Engineer: How does a small protein grip a site that offers both the backbone hydrogen bonds of a strand and the greasy side of a helix?

Analyst: It has to pair with one while fitting side chains against the other. Structures and binding effects here are all computed, with no experimental test.

Engineer: The target is an HTH LysR-type domain-containing protein from Alphaproteobacteria: MATLSIRIDLGQDNRVGPGKVQLLEMIAEHGSISAAGRALGMSYRRAWMLVEAMNTGFGQPVVESQIGGKAGGGARLSAFGTDVIAHYRAIERAAEKAAAPFLARLAPQRTEAGALDPAEDPRPPDERGSNAPYAASERST

The starting minibinder has 77 residues: SPPLVLRIRIIKNGVTIDIDVHQDEPIKEEDVEDLLKSLDGWEIDEKFDPATNILTLYLKNDDGEIELTLLLAPEPQ

The two are predicted to dock like this:
Amino acid sequence: MATLSIRIDLGQDNRVGPGKVQLLEMIAEHGSISAAGRALGMSYRRAWMLVEAMNTGFGQPVVESQIGGKAGGGARLSAFGTDVIAHYRAIERAAEKAAAPFLARLAPQRTEAGALDPAEDPRPPDERGSNAPYAASERST
Amino acid sequence: SPPLVLRIRIIKNGVTIDIDVHQDEPIKEEDVEDLLKSLDGWEIDEKFDPATNILTLYLKNDDGEIELTLLLAPEPQ
Repeated sequence: MATLSIRIDLGQDNRVGPGKVQLLEMIAEHGSISAAGRALGMSYRRAWMLVEAMNTGFGQPVVESQIGGKAGGGARLSAFGTDVIAHYRAIERAAEKAAAPFLARLAPQRTEAGALDPAEDPRPPDERGSNAPYAASERST
Repeated sequence: SPPLVLRIRIIKNGVTIDIDVHQDEPIKEEDVEDLLKSLDGWEIDEKFDPATNILTLYLKNDDGEIELTLLLAPEPQ
């Protein structure tokens, strides 16, 4: 059975994969970075570092702080952060469509779409699709 | 986890999109041959590393570039 992962490299070390996007989705749902991290099985420090990597890579905030939030401080997506999710999912669909003829011939026995392991994906994108401060082995060589 | 057996790298307008396929079975050479027969109008270049059984295909047409990196099954002995 085959599983897929999609990473988008926008240049200048700005790489976006499903882990960063899932974190943004969970922040929107849970209202804090800490709660989003717990939902994805990652530490608060790891979740915070992913957010900061996105802020730096895009040059503007994807997440805004809110005073009085739940445990770990309040957070919500900026309007730009919401756009990042929407654009990533649109690019993901277009890329899957463009890759379909190659996948059909080379990897026809895929499992159902979305069969990614959520615990595996919430690791920092630097382990999956961007430069990793901890483990760069998946992409750096 | 299953190994990475196929990367489809789409390069267009300064953006690189990698689609990684993990599965237990390597890519069959006959499937690659069938794919290549279907690629009318593509400029095709290739590089093969026999030490790793990794085949890289560089595909170009008027619309863009696609780089396929494939782990091939060992030849039947």

Each round mutates the reference, the best binder so far, and is compared with it. First come Ile19 to Val and Lys37 to Arg. Ile19, in the binder's second strand, packs against target Ile6 and Ala95; helical Lys37 has no steady contact.

Analyst: The modelled interface improves, and both mutations enter the reference. Val19 meets target Leu4, Ile6 and Ala99, while binder Ile8 gains target Phe102. Arg37 makes no steady contact, so the smaller valine may be letting the surfaces settle together, though neither mutation is tested alone.

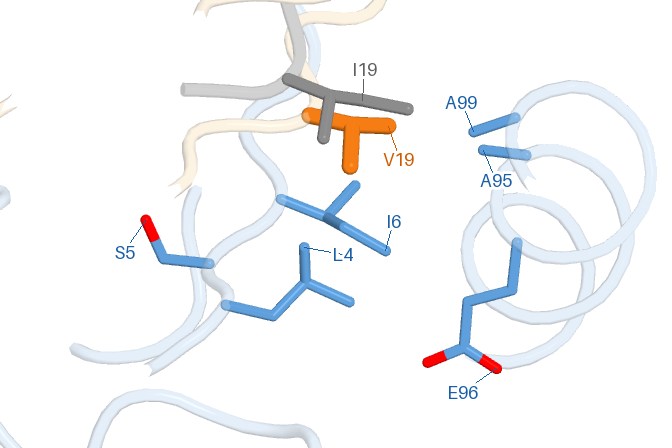
Ile19 to Val near target Leu4, Ile6, Ala95 and Ala99, with the old side chain gray, the new orange and target residues blue. The close-ups each come from a single predicted structure, whose polar contacts are dashed; the text follows the consensus of the predictions, so the two can differ.

Engineer: What about Lys28 to Pro in a loop and Leu71 to Ala in the fifth strand? Neither has a steady target contact.

Analyst: Computed binding is about level, so the reference stays. Neither replacement engages the target.

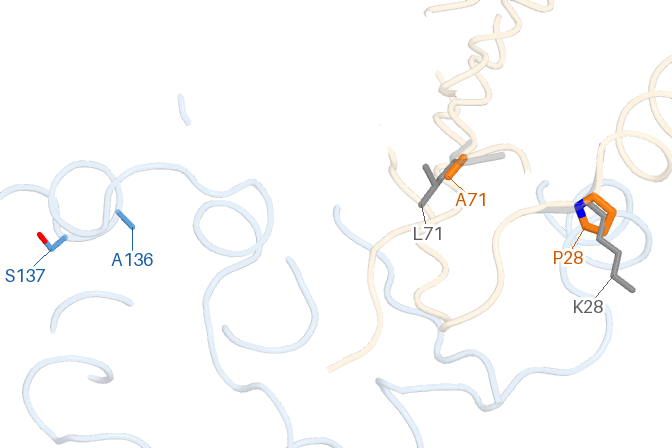
Leu71 to Ala and Lys28 to Pro, with target Ala136 and Ser137.

Engineer: Next are Ile10 to Lys and Leu59 to Phe. These strand residues touch target Ala95 and Phe102, respectively.

Analyst: The pair is predicted to weaken binding greatly, and no reliable pose emerges. A charge against the nonpolar helix or crowding at Phe102 could be responsible.

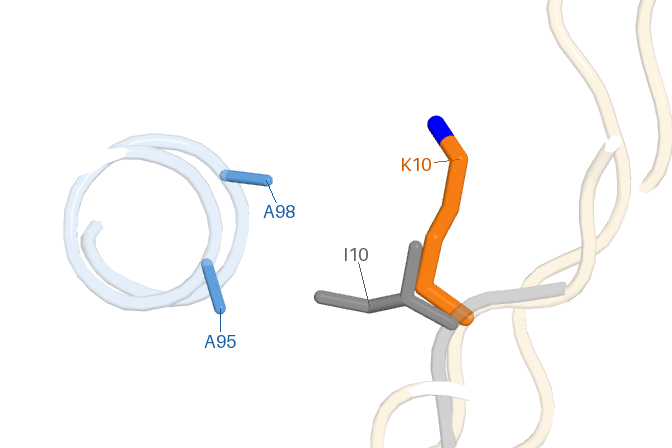
Ile10 to Lys, laid onto the earlier pose beside target Ala95 and Ala98.

Engineer: And Leu35 to Tyr? This helix residue rests on target Phe102, Arg105 and Leu106.

Analyst: The modelled interface deteriorates sharply. Tyrosine keeps those partners, but the pose shifts, and binder Ile10, Ile17 and Leu59 lose contacts with target Ala95, Ile8 and Phe102, respectively. The ring is probably too bulky here.

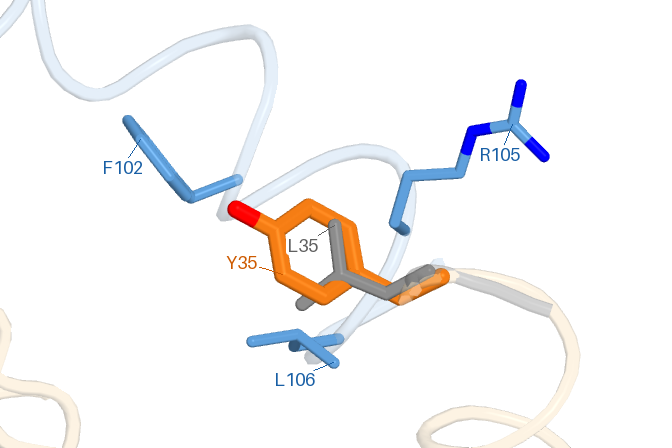
Leu35 to Tyr by target Phe102, Arg105 and Leu106, with the old binder laid onto the new pose.

Engineer: What does Asp20 to Asn do? Its backbone hydrogen-bonds to target Ser5.

Analyst: Predicted binding hardly moves, and the reference stands. Asparagine keeps that bond, suggesting that the pairing here needs no negative charge.

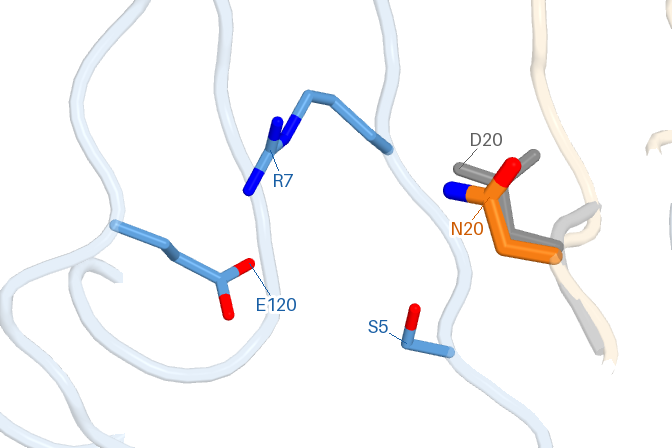
Asp20 to Asn near target Ser5, Arg7 and Glu120.

Engineer: Along the same strand, Asp18 pairs with the backbone of target Arg7. How does Asp18 to Glu fare?

Analyst: Computed binding goes down. The backbone bond survives, but binder Ile8 loses target Ala99 and Phe102, and binder Val19 loses Ala99. The longer side chain may disturb how the sheet sits against the helix.

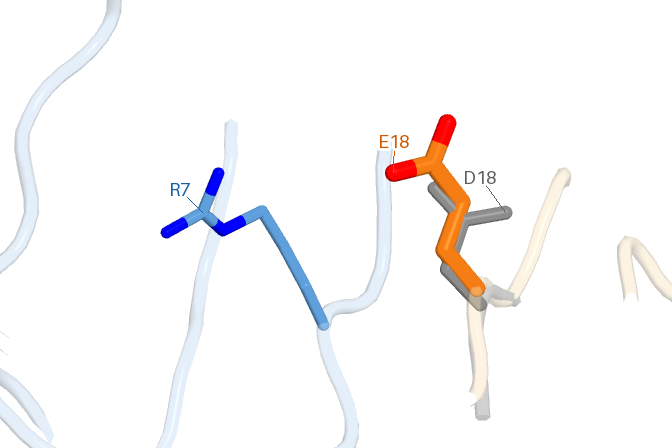
Asp18 to Glu beside target Arg7.

Engineer: Now Leu6 to Glu, in the first strand, where leucine touches target Leu106.

Analyst: Predicted binding falls steeply, with no dependable pose. Burying a carboxylate against leucine would likely cost hydration with nothing to repay it.

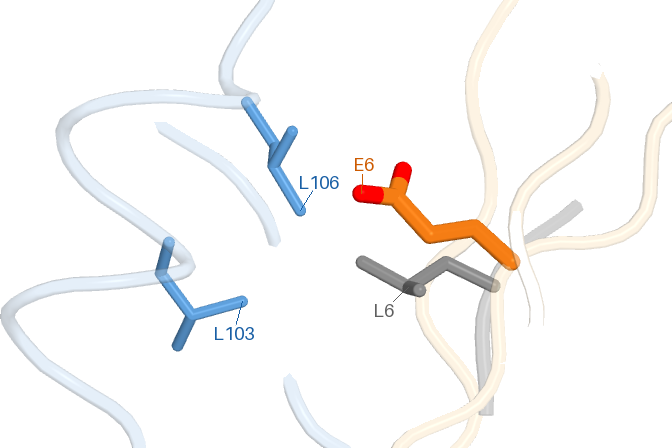
Leu6 to Glu near target Leu103 and Leu106.

Engineer: What of Ile10 to Phe, where isoleucine sits against target Ala95?

Analyst: This is predicted to strengthen binding greatly, and Phe10 joins the reference. The ring lies on target Ala98 and Ala99. Their small methyl groups plausibly leave a shallow surface that a broad, flat side chain covers well.

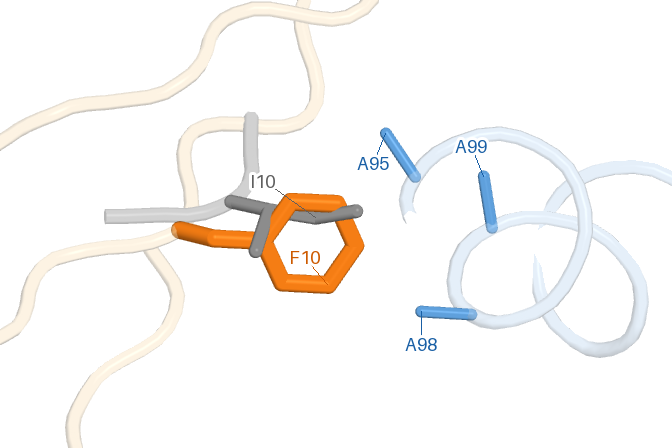
Ile10 to Phe by target Ala95, Ala98 and Ala99.

Engineer: Lys28 to Pro now comes with Glu43 to Thr, in the third strand. Both original residues lack steady target contacts.

Analyst: The modelled interface is no better or worse, so neither is kept. The new residues stay off the target, and binder Leu70 loses target Leu106 without evident cost.

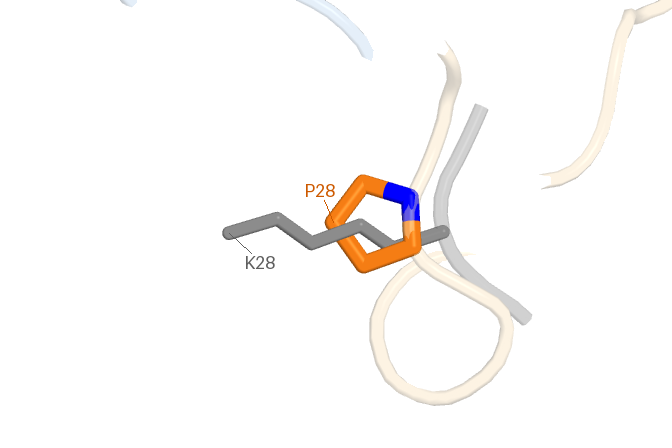
Lys28 to Pro, with no target residue close enough to draw.

Engineer: Then Ile8 to Trp and Glu25 to Asp? Ile8 packs on target Ala99 and Leu103; Glu25, in a loop, has no steady partner.

Analyst: The modelled interface deteriorates. Trp8 covers target Ala98, Ala99 and Phe102, but binder Phe10 loses both alanines, and binder Ser38 loses its hydrogen bond to target Arg105. The two rings seem to compete for one surface, although Asp25, still without contacts, cannot be ruled out.

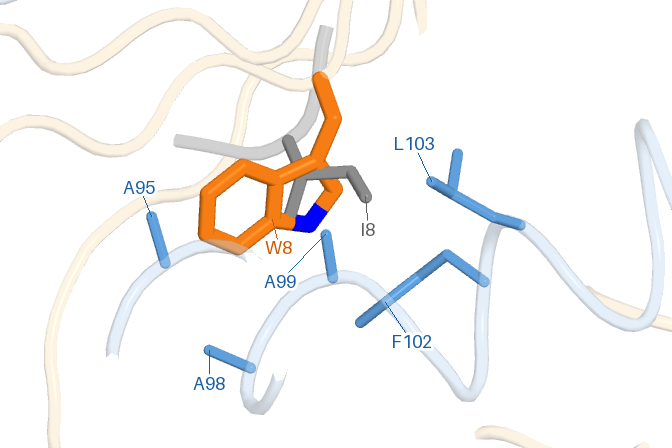
Ile8 to Trp near target Ala98, Ala99, Phe102 and Leu103.

Engineer: How about Asp62 to Pro, at a loop position with no steady target contact?

Analyst: Computed binding holds steady, as does the reference. Proline makes no lasting contact either.

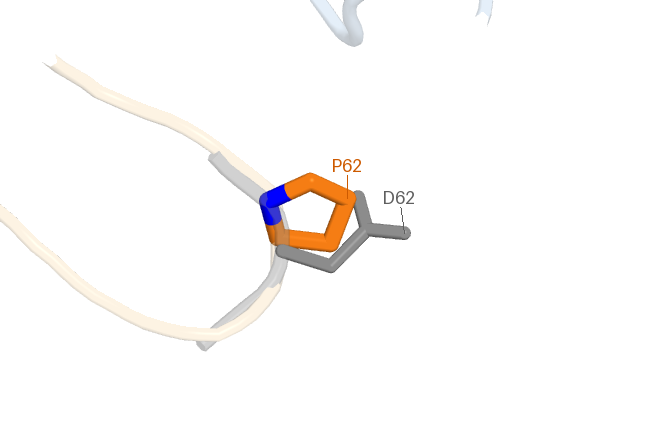
Asp62 to Pro, with the old binder laid onto the new pose and no target residue near enough to draw.

Engineer: Consider Leu6 to Ile, again at the contact with target Leu106.

Analyst: The modelled interface is comparable, and leucine stays. Ile6 meets target Leu103 instead, while binder Leu68 moves from target Phe102 to Leu106. Given the glutamate result, nonpolar character seems to matter more here than branching.

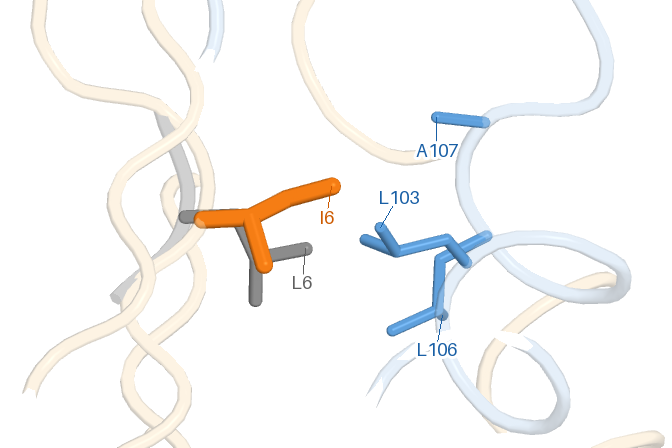
Leu6 to Ile by target Leu103, Leu106 and Ala107.

Engineer: And Lys28 to Pro alone, at that loop position off the interface?

Analyst: It leaves predicted binding essentially unchanged and is not adopted. Proline again finds no partner, and binder Leu70 again loses target Leu106.

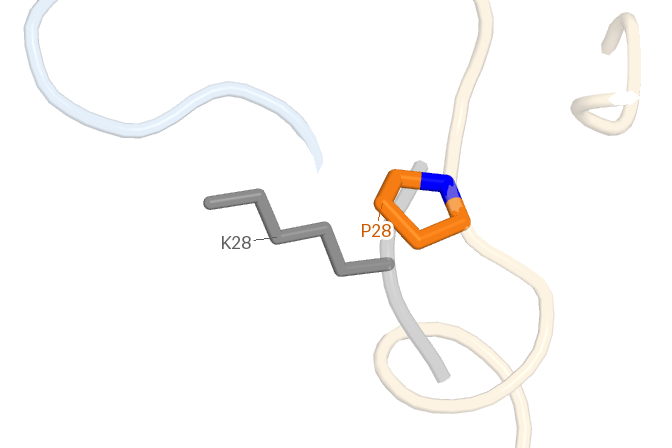
Lys28 to Pro, with no target residue within drawing range.

Engineer: Next, Phe10 to Leu with Asp18 to Tyr. Phe10 covers target Ala98 and Ala99, and Asp18 pairs with target Arg7.

Analyst: Computed binding goes down a long way. Leu10 touches only target Ala95, as isoleucine did. Tyr18 keeps the backbone bond and leans on Arg7, while binder Ile17 loses target Ile8. Losing the ring at position 10 is a likely cause, but tyrosine may contribute.

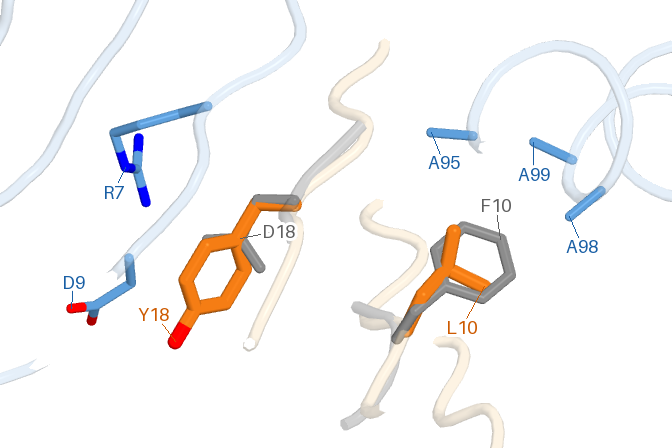
Asp18 to Tyr and Phe10 to Leu, with target Arg7, Ala95, Ala98 and Ala99.

Engineer: What follows from Asp40 to Pro? This loop aspartate has no steady target contact.

Analyst: Little changes in computed binding, so the reference remains. Pro40 stays off the target, and binder Leu70 lets go of target Leu106.

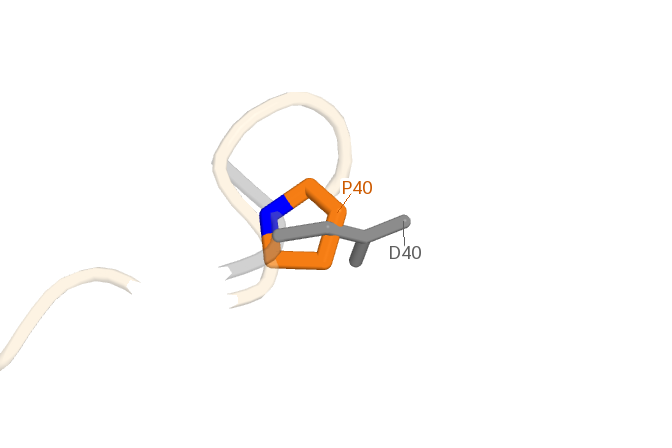
Asp40 to Pro, with no target residue close enough to show.

Engineer: Take Gln23 to Leu, in the loop touching target Ala2.

Analyst: The modelled interface rates about the same, and glutamine is retained. Leu23 adds target Ala107 and Arg110, but the pose shifts and binder Leu70 loses target Leu106. The gains and losses may cancel.

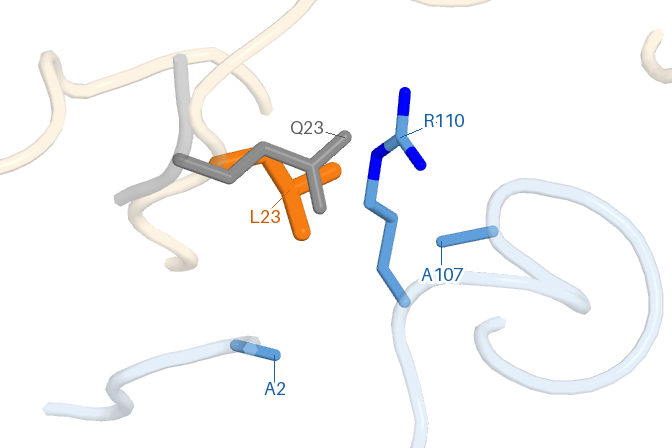
Gln23 to Leu near target Ala2, Ala107 and Arg110, with the old binder laid onto the new pose.

Engineer: And Asp31 to Ile? This helix residue only grazes target Arg105 and Leu106.

Analyst: It is predicted to weaken binding. Ile31 packs against target Leu106, but binder Ser38 loses its hydrogen bond to target Arg105. A branched, greasy residue may disturb this polar rim.

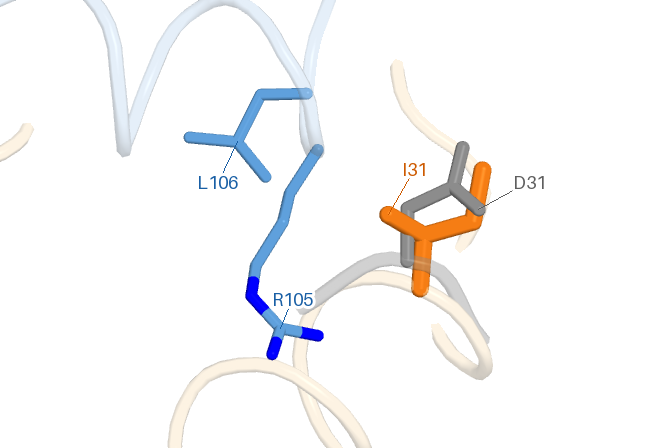
Asp31 to Ile beside target Arg105 and Leu106.

Engineer: What about Val21 to Ala with Asp31 to Asn? Val21, in the pairing strand, packs on target Leu4, and Asp31 brushes target Arg105 and Leu106.

Analyst: Computed binding goes up, and both enter the reference. Ala21 lightly touches target Ala2, Thr3, Leu4 and Leu103, and Asn31 skims target Arg105, Leu106 and Pro108. Binder Ile54 gains target Tyr134. These contacts do not clearly explain the gain or assign it to either mutation.

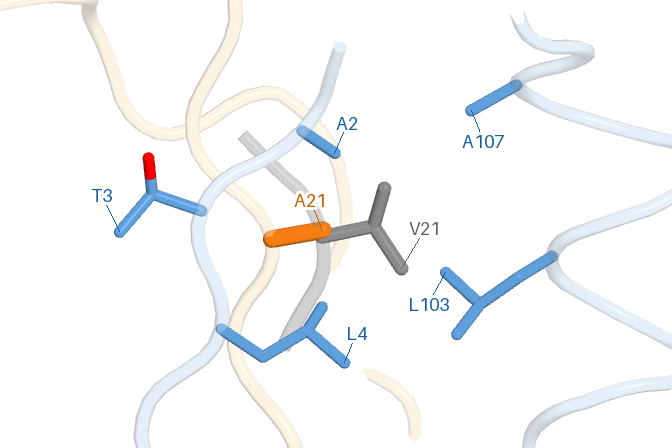
Val21 to Ala near target Ala2, Thr3, Leu4 and Leu103.

Engineer: Which design is best overall?

Analyst: This last one, carrying Phe10, Val19, Ala21, Asn31 and Arg37. Its modelled interface is confident and far better than the starting one: SPPLVLRIRFIKNGVTIDVDAHQDEPIKEENVEDLLRSLDGWEIDEKFDPATNILTLYLKNDDGEIELTLLLAPEPQ

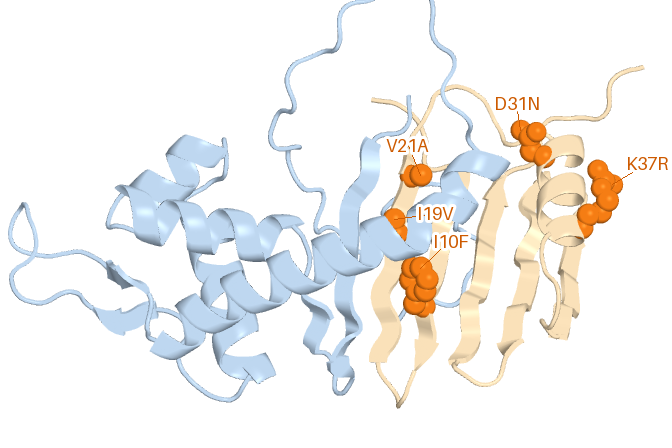
The final complex, with the target pale blue, the binder pale orange and side chains that differ from the start as orange spheres.

Engineer: So what does this target want from a binder?

Analyst: The predictions favor a strand whose positions 16, 18, 20 and 22 pair with the backbone of target Asp9, Arg7, Ser5 and Thr3. Aspartate is preferred to glutamate at 18, while 20 also accepts asparagine. Between them, the best design has compact nonpolar residues: Ile17, Val19 and Ala21.

Against the target helix, they favor binder Phe10 over target Ala98 and Ala99, with the smaller Ile8 beside it, leucine or isoleucine at 6, and leucine at 35. Binder Leu59, Ile66 and Leu68 surround target Phe102. The rim appears to suit polar residues, with binder Asn31 nearby, Asp34 forming a salt bridge to target Arg105 and Ser38 hydrogen-bonding to it.

The predictions argue against charge on the nonpolar face, tyrosine at 35, isoleucine at 31 and probably a second large ring beside Phe10. Prolines in the loops away from the target bring no computed benefit.